# A helical minibinder on a Pedobacter CHRD domain

The starting design is a 70-residue minibinder whose two helices lie against a CHRD domain-containing protein from Pedobacter.

Target sequence: MKTLKTIFAVVLTTTFLFTGCKKDKDEVEPDNNKNNYTYLDVTTKITSGKSLVATVVGVNTLSVVLTGEGTSKWIQLYFYIMGTIPTGSFVYLPNIDPRYNPTLHFTGGTINLDIASAHDLTSGTLNISKDGDNYTISLDGKTSRGSVKATYVGKITPQ

Starting binder: SREELLRERRMLKEKVREAGEVFDRRFREWLESLGGSPEEVKRRFSDAAKAAVQLSLYTYLLGVVEEALQ

The two are predicted to dock like this:
């Protein structure tokens, strides 16, 4: 295998100035009704939002990660050919579909129940708006196991 | 608990390794597709890009767990 593997290790180096420094108080003293996701009849509080960008040969893929308490529960939403968090209304479409358009679609999501157990979205709609530094995110989606609904109002911190 | 964090670290290390192997394979497949169908080249690149974001996610999460264990 060529040395190209080492080029892509660099993707991970640029984003972590925040990770050890701030424990999130992005949550507004909250209102659990607004910052949660419900999946398979279990409702989980969302306590923070983060974004991650992976770059391959100059092409960005954006991940928005909404996390619960600790490290074991999260929802990940991702956009292909996207380096900043978009606003608008998006419908799920795999990024390999020739109809994929980053102004109309998001390319996936993963609902993590446990580090060892995550389920992928197979369909859904996603709305993202921004007011100042606060985002409002609303997901209504499905995996092969059932429906997921998520809402989040708060900051999304780049990693 | 510390025991749960140690379990999570072990699992996340495996996820990082697995995601790295997926990315390596998909990137190689993209390189091998160059010069062929433009549609296949784009598809192979899209697959590799998605694998890179998954590798980035698990690497981030492993860092969070390792920091919590210190």
């Amino acid at each position: 295998m060529k040395t190209l593997k080492t080029i892509f290790a660099v993707v991970l180096t640029t984003t972590f100035l925040f990770t050890g420094c701030k424990k999130d108080k992005d949550e507004v003293e909250p209102d659990n009704n607004k910052n949660n996701y419900t999946y398979l009849d279990v409702t989980t509080k969302i306590t923070s939002g983060k974004s991650l960008v992976a770059t391959v040969v100059g092409v960005n893929t954006l991940s928005v990660v909404l996390t619960g308490e600790g490290t074991s529960k999260w929802i990940q939403l991702y956009f292909y050919i996207m380096g900043t968090i978009p606003t608008g209304s998006f419908v799920y479409l795999p990024n390999i579909d020739p109809r994929y358009n980053p102004t109309l679609h998001f390319t996936g999501g993963t609902i993590n129940l446990d580090i060892a157990s995550a389920h992928d979205l197979t369909s859904g709609t996603l709305n993202i708006s921004k007011d100042g530094d606060n985002y409002t995110i609303s997901l209504d989606g499905k995996t092969s196991r059932g429906s997921v609904k998520a809402t989040y109002v708060g900051k999304i911190t780049p990693q | 608990s510390r025991e749960e964090l140690l379990r999570e670290r072990r699992m996340l290390k495996e996820k990082v390794r697995e995601a790295g192997e997926v990315f390596d394979r998909r990137f190689r497949e993209w390189l091998e597709s160059l010069g062929g169908s433009p549609e296949e080249v784009k598809r192979r690149f899209s697959d590799a890009a998605k694998a890179a974001v998954q590798l980035s996610l698990y690497t981030y999460l492993l860092g969070v767990v390792e920091e919590a264990l210190q």

Helix 2 lies across the target's strands, with binder L57 against target L52, V65, W74 and Q76, and binder Y60 against target L52 and Q159. Binder F23, F27, W30 and F45 gather around target V56 and V57, while binder E8, early in helix 1, hydrogen-bonds to target loop residue T71.

All structures and outcomes here are model predictions, untested by experiment. Each trial edits the reference, the best binder so far, which is initially the starting design.

## Helix 2 and the target's strands

The model suggests that T59S/Y60F, in trial 1, leaves affinity about where it was. Binder F60 keeps the tyrosine's contacts with target L52 and Q159 and adds target K50, so the hydroxyl appears dispensable. Binder S59 gives up target L12 and only grazes target F16. Neither edit is kept.

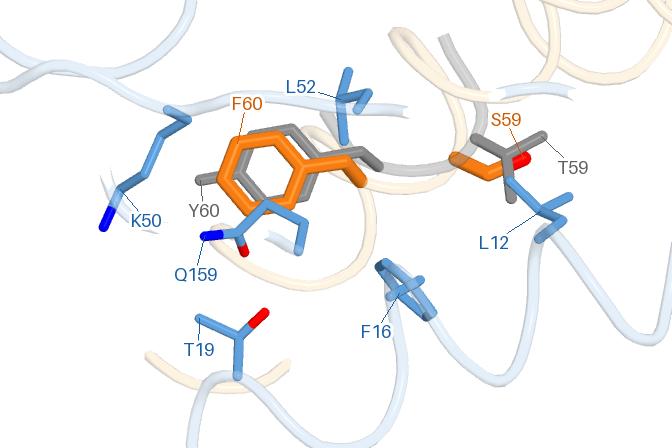
Y60F and T59S with target L12, F16, K50, L52 and Q159; in the close-ups, old side chains are gray, new ones orange and target residues blue. The close-ups each come from a single predicted structure, whose polar contacts are dashed; the description keeps to bonds found in a majority of the models.

Against the reference, L57I/Y60D (trial 2) is probably a far weaker binder. The model cannot place it reliably, so its contacts are unknown. Branching the side chain that lay against target V65 and W74 may spoil the fit, as may replacing the ring beside target L52 with a charge. Both edits are discarded.

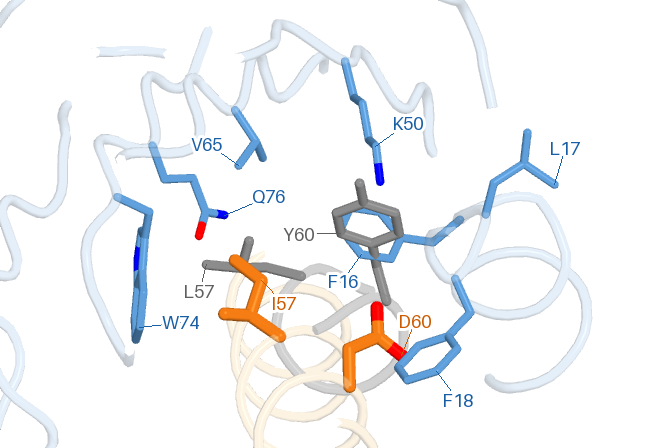
L57I and Y60D with target K50, V65, W74 and Q76.

In trial 3, S56T likely gives a better interface. The binder's serine only brushes target L12, L52 and A54, whereas threonine settles against L52, and neighboring binder L55 gains target L12. The added methyl group plausibly suits this nonpolar surface. This variant becomes the reference.

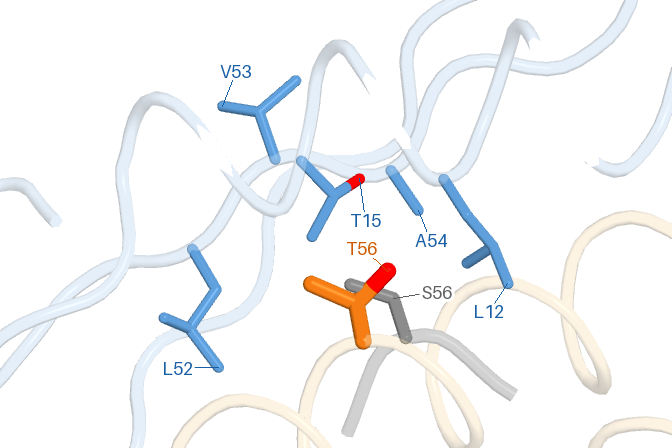
S56T with target L12, L52 and A54.

Trial 4, E8D/L57Y/E67A, is a large predicted regression. Binder D8 still hydrogen-bonds to target T71, position 67 makes no lasting contact either way, and Y57 meets the same target residues as the leucine. Binder Y60 gains a hydrogen bond to target Q159, while binder F23 loses target V56. Tyrosine may be too bulky at 57, but the contacts do not establish this. The reference stands.

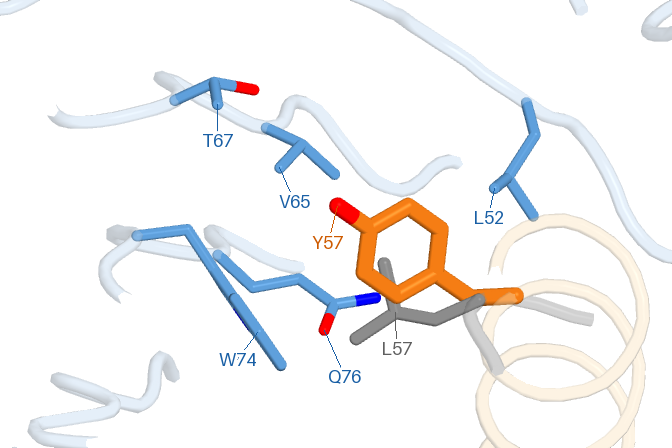
L57Y with target L52, V65, W74 and Q76.

## The loops and the patch around target V56

Predicted affinity is lower for E8R/K15R in trial 5. Binder R8 trades the glutamate's hydrogen bond to target T71 for one to the backbone of target G70, and touches target I115. Binder R15 keeps the lysine's bond to the I115 backbone but no longer packs against that residue. The binder shifts, perhaps to accommodate the larger side chains, and the edits are dropped.

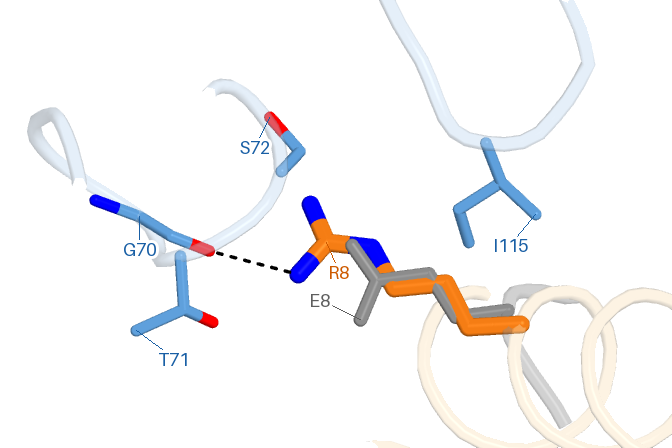
E8R with target G70, T71, S72 and I115.

It seems that A52V/V53A (trial 6) is unfavorable to predicted binding. Binder V52 sits more fully against target A54 and V56 than alanine did. Binder A53 keeps target Y78 and forms a backbone hydrogen bond to target Q76, but loses target T61. Added bulk at 52 may not compensate for its removal at 53, and the pair is set aside.

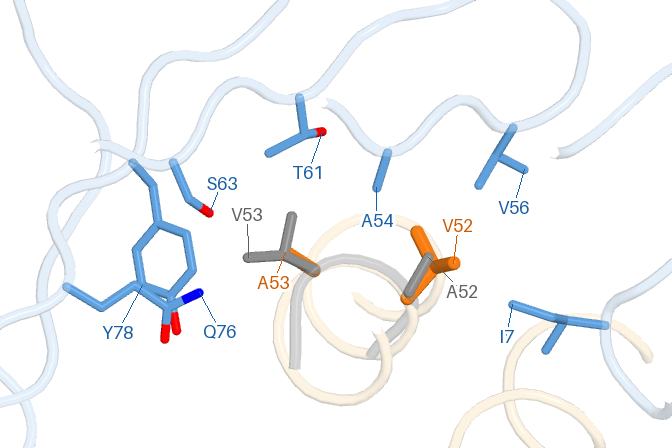
V53A and A52V with target A54, V56, T61, Q76 and Y78.

For trial 7, the model suggests that F27L/A49T raises affinity. Binder F27 lay against target L4, I7, V56 and V57, while the smaller leucine merely skims V56. Binder T49, like the alanine before it, lies at the edge of contact with target V56, T61 and Y80. The contacts do not explain the gain, but both edits are carried forward.

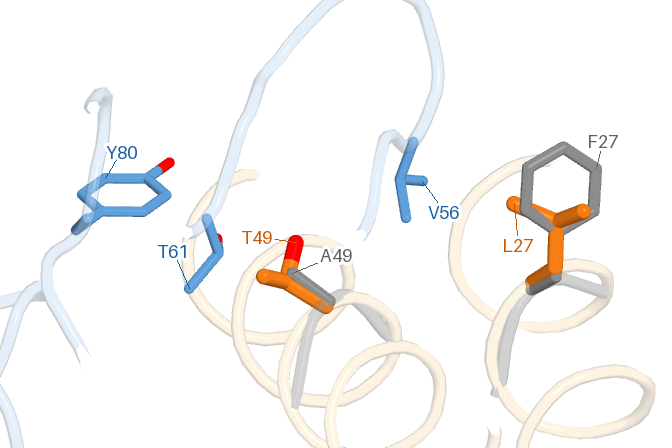
F27L and A49T with target V56, T61 and Y80, the old binder overlaid on the new pose.

Compared with this reference, M11F/G63K (trial 8) is probably the stronger binder. Binder F11 extends the methionine's contact with target I115 to A116, a nonpolar loop surface suited to a ring. Binder position 63 stays clear of the target, although lysine generally favors a helix more than glycine does. Binder T49 also gains target Y80, as binder L57 loses target L52. Either edit could be responsible, and both enter the reference.

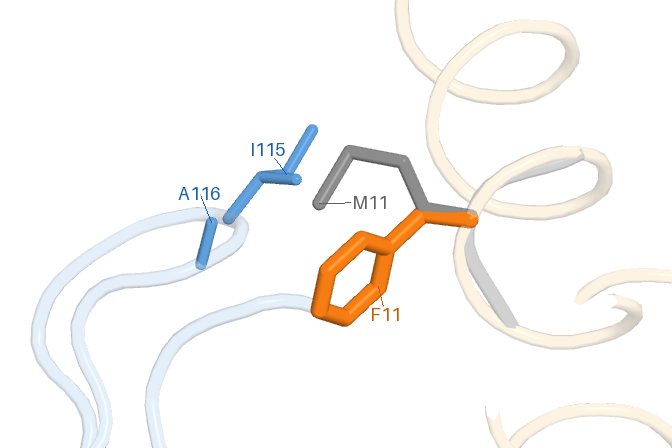
M11F with target I115 and A116, the old binder overlaid on the new pose.

The interface of F45I/K63H, in trial 9, is likely much worse. Binder I45 still reaches target V56, V57 and V59, and position 63 remains out of contact. However, the binder moves, and its F23, T49 and L57 lose target V56, Y80 and Q76 respectively, though other contacts form. The broad ring at 45 may set a spacing that isoleucine cannot maintain. Neither edit is retained.

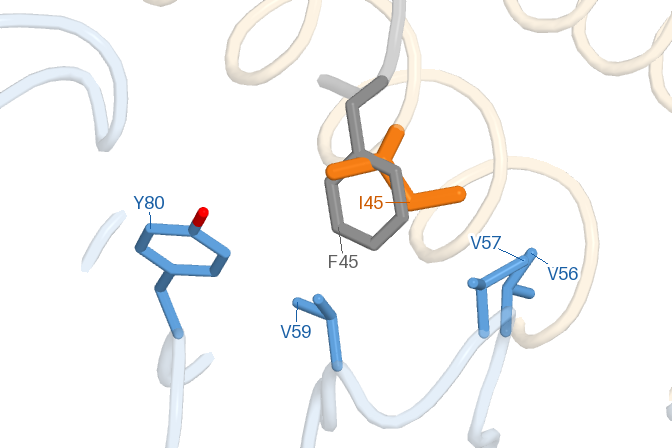
F45I with target V56, V57, V59 and Y80.

Trial 10, T49Q/T56S, brings no appreciable predicted change. Binder Q49 rests on target Y80 as threonine did, while S56 loosens the contact with target L52. In a shifted pose, binder K15 and V53 gain hydrogen bonds to target A116 and Q76, which may offset the lost packing. The advantage of threonine at 56 thus seems to depend on context. The reference keeps both threonines.

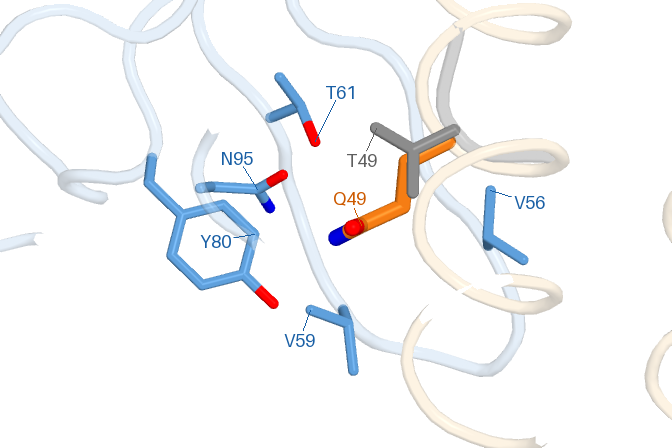
T49Q with target V56, V59, T61, Y80 and N95, the old binder overlaid on the new pose.

Predicted affinity is similar for L6R/F23Y in trial 11. Binder position 6 has no stable contact before or after, and Y23 covers target V56 as phenylalanine did. The site appears to tolerate a hydroxyl on the ring, but the edits are not adopted.

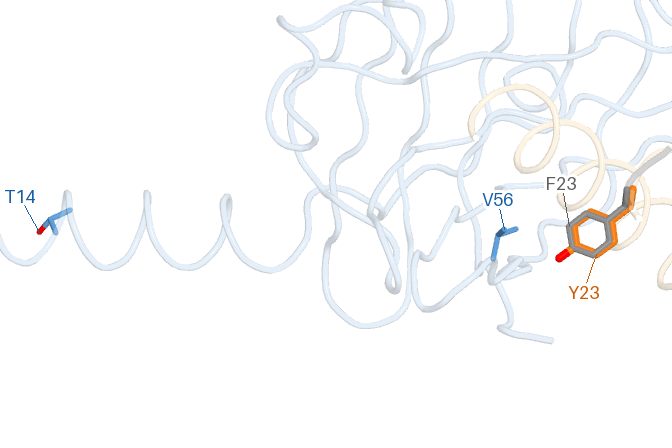
F23Y with target T14 and V56.

In trial 12, F23R/L61F seems strongly unfavorable to predicted binding. Binder R23 leaves target V56, consistent with a charged side chain being a poor partner for valine. Binder F61 still meets target W74, but the pose changes and binder V65 loses target T71. The larger residue at 61 could share the blame, and both edits are rejected.

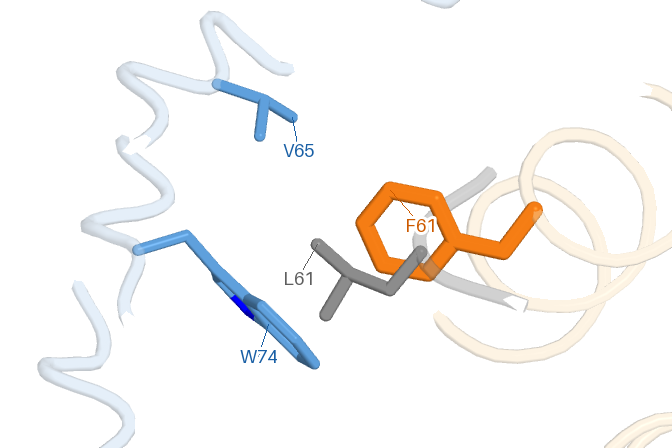
L61F with target V65 and W74.

## Target T71 and the flanks of the interface

The model suggests that L12N/R26A/V65A (trial 13) increases affinity. Binder L12 had no persistent contact in the reference, whereas asparagine hydrogen-bonds to target T71. Binder A65 largely withdraws from T71, and position 26 stays off the target. Meanwhile, binder E8 gains a bond to the T71 backbone, binder L61 reaches T71, and binder Y58 meets target W74. A small residue at 65 and a polar one at 12 may let the loop settle between the helices. All three edits are carried forward, with none individually credited.

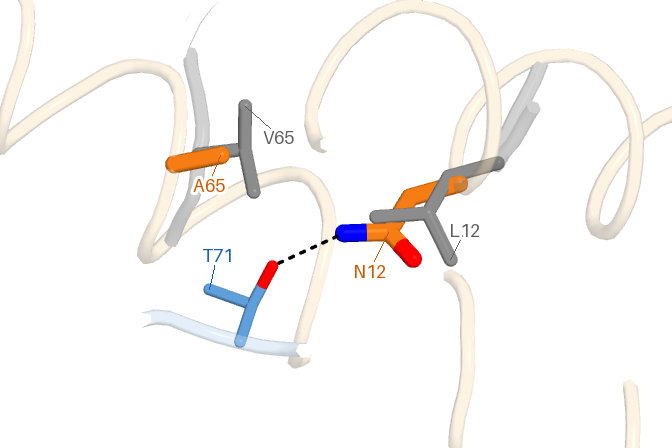
V65A and L12N with target T71.

Relative to the new reference, N12K/K50L (trial 14) probably binds far more weakly. No dependable pose emerges. The edits replace the binder's short amide at target T71 with a long, charged chain, and a binder lysine near target N95 with a nonpolar residue. Either could be disruptive, and neither is kept.

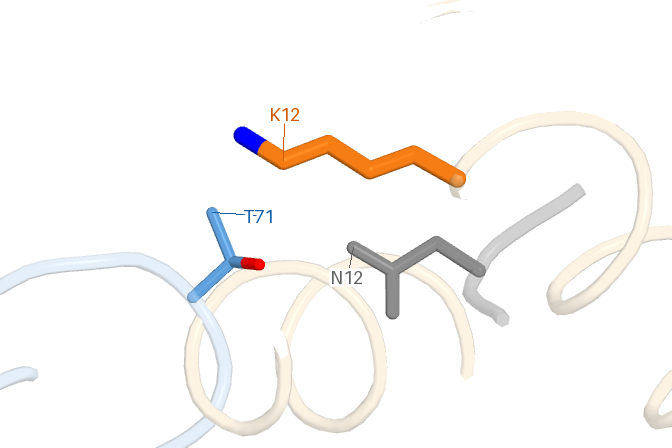
N12K with target T71, the variant overlaid on the earlier design's pose.

With A48T, in trial 15, the interface is likely about as good as before. Binder T48 makes fuller contact with target V56 than alanine did. At the other end, binder E4 reaches target T71, while binder E8 and N12 lose their hydrogen bonds to it. Those bonds may therefore be replaceable by packing. The reference is unchanged.

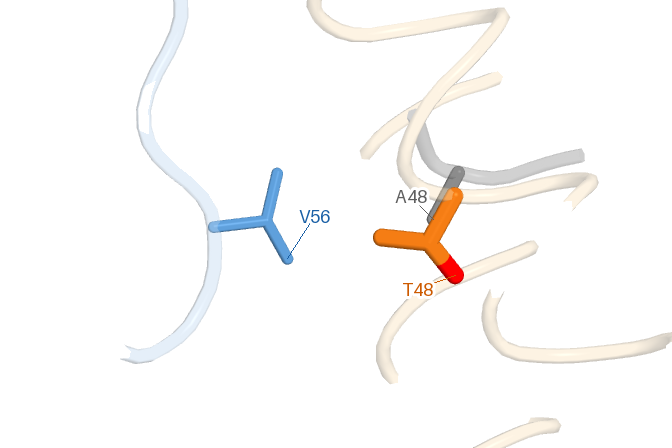
A48T with target V56.

## The central strands and the loop at target I96

Trial 16, R7Y/L57H/Y60L, is predicted to be a large step backward. Binder H57 hydrogen-bonds to target Q76 and Y78 but loses target V65. Binder L60 spreads over more of the strands, and binder Y7 leans on target I115. The pose shifts, separating binder E8 from its bonds to target T71 and binder F11 from target A116. The new contacts apparently do not make up for the original fit, and the edits are dropped.

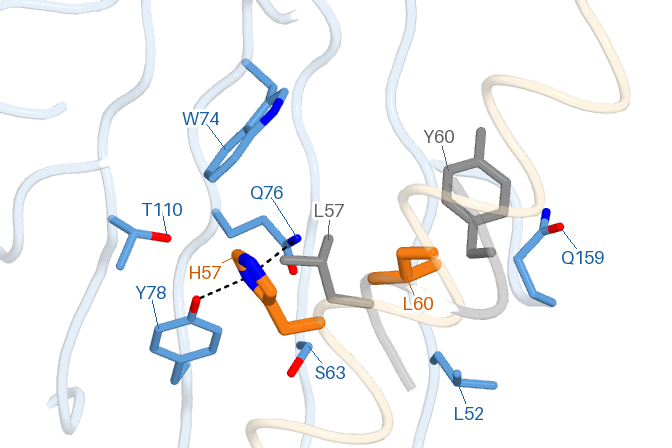
Y60L and L57H with target L52, S63, W74, Q76, Y78 and Q159.

Predicted affinity is much lower for K42R/A48P/Q54Y in trial 17. The model finds no trustworthy placement. In the reference, binder K42 lies against target I96 and bonds to its backbone, while binder A48 and Q54 only brush target V56 and Q76. Proline within helix 2 is a natural suspect because it interrupts backbone hydrogen bonding, though its effect is not isolated. The reference is retained.

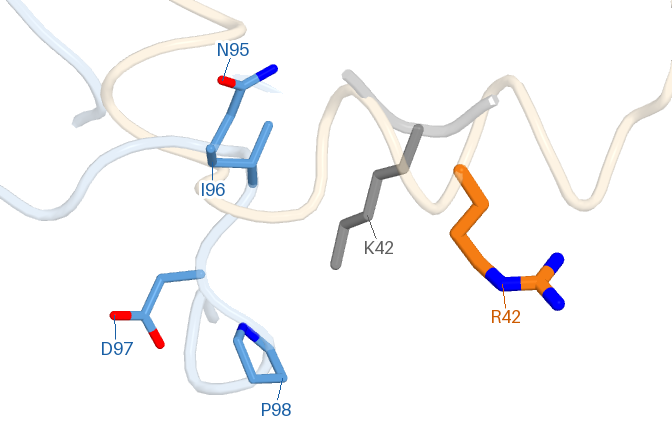
K42R with target N95, I96, D97 and P98, the variant overlaid on the earlier design's pose.

L27F/L57E (trial 18) appears highly detrimental to predicted binding. The restored binder F27 contacts target F8 and V56. Binder E57 abandons target V65 and W74 to hydrogen-bond with target S63 and Y78, and in the altered pose binder E8 loses its bonds to target T71 and S72. A carboxylate is probably a poor substitute for leucine's nonpolar packing. The edits are discarded.

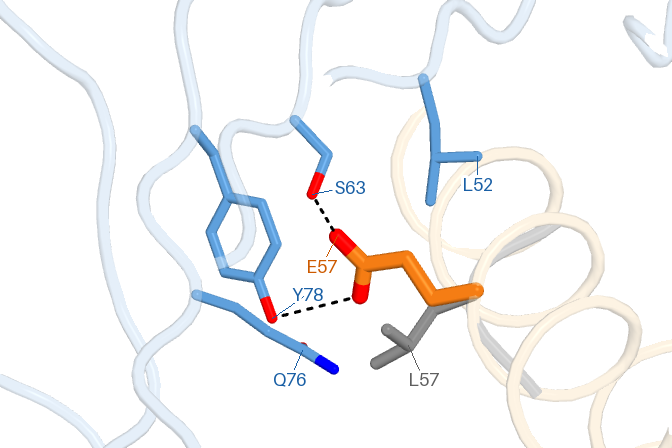
L57E with target L52, S63, Q76 and Y78, the old binder overlaid on the new pose.

## What the target asks of a binder

The best design comes from trial 13 and carries M11F/L12N/R26A/F27L/A49T/S56T/G63K/V65A. Its interface is modelled with confidence, and it is predicted to bind far better than the starting design.

Final binder: SREELLRERRFNKEKVREAGEVFDRALREWLESLGGSPEEVKRRFSDATKAAVQLTLYTYLLKVAEEALQ

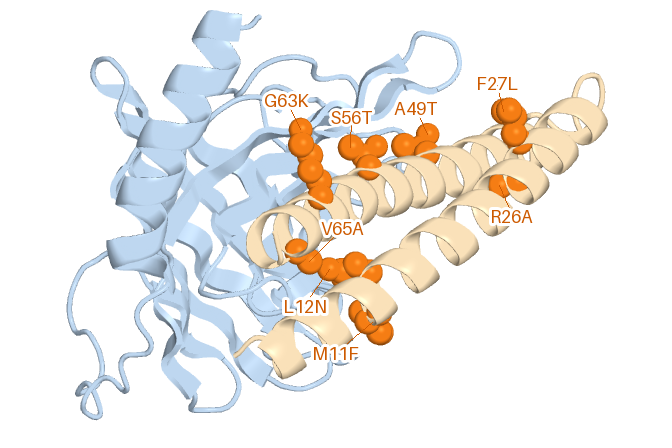
The final complex, with the target pale blue, the binder pale orange and side chains that differ from the start as orange spheres.

The predictions favor a largely nonpolar center on helix 2. Binder L57 meets target V65, W74 and Q76, and every variant replacing it fares far worse, although always alongside other edits. Around it, the favored binder residues are valine at 53 on target T61 and Y78, threonine at 56 and an aromatic ring at 60 on target L52, and Y58 and L61 on target W74.

At one flank, the model favors rings at binder 23 and 45 over the patch around target V56, with binder K42 reaching target I96. At the other, it favors binder F11 against target I115 and A116, and polar E8 and N12 at target T71, together with a small residue at binder 65.

The changes to avoid, on this combined evidence, are polar, aromatic or beta-branched replacements for binder L57, charge at 23 or 60, long basic side chains at 8 or 12, smaller residues at 45 or 53, and proline within helix 2. New hydrogen bonds in the center do not rescue predicted binding when they come at the expense of leucine's nonpolar fit.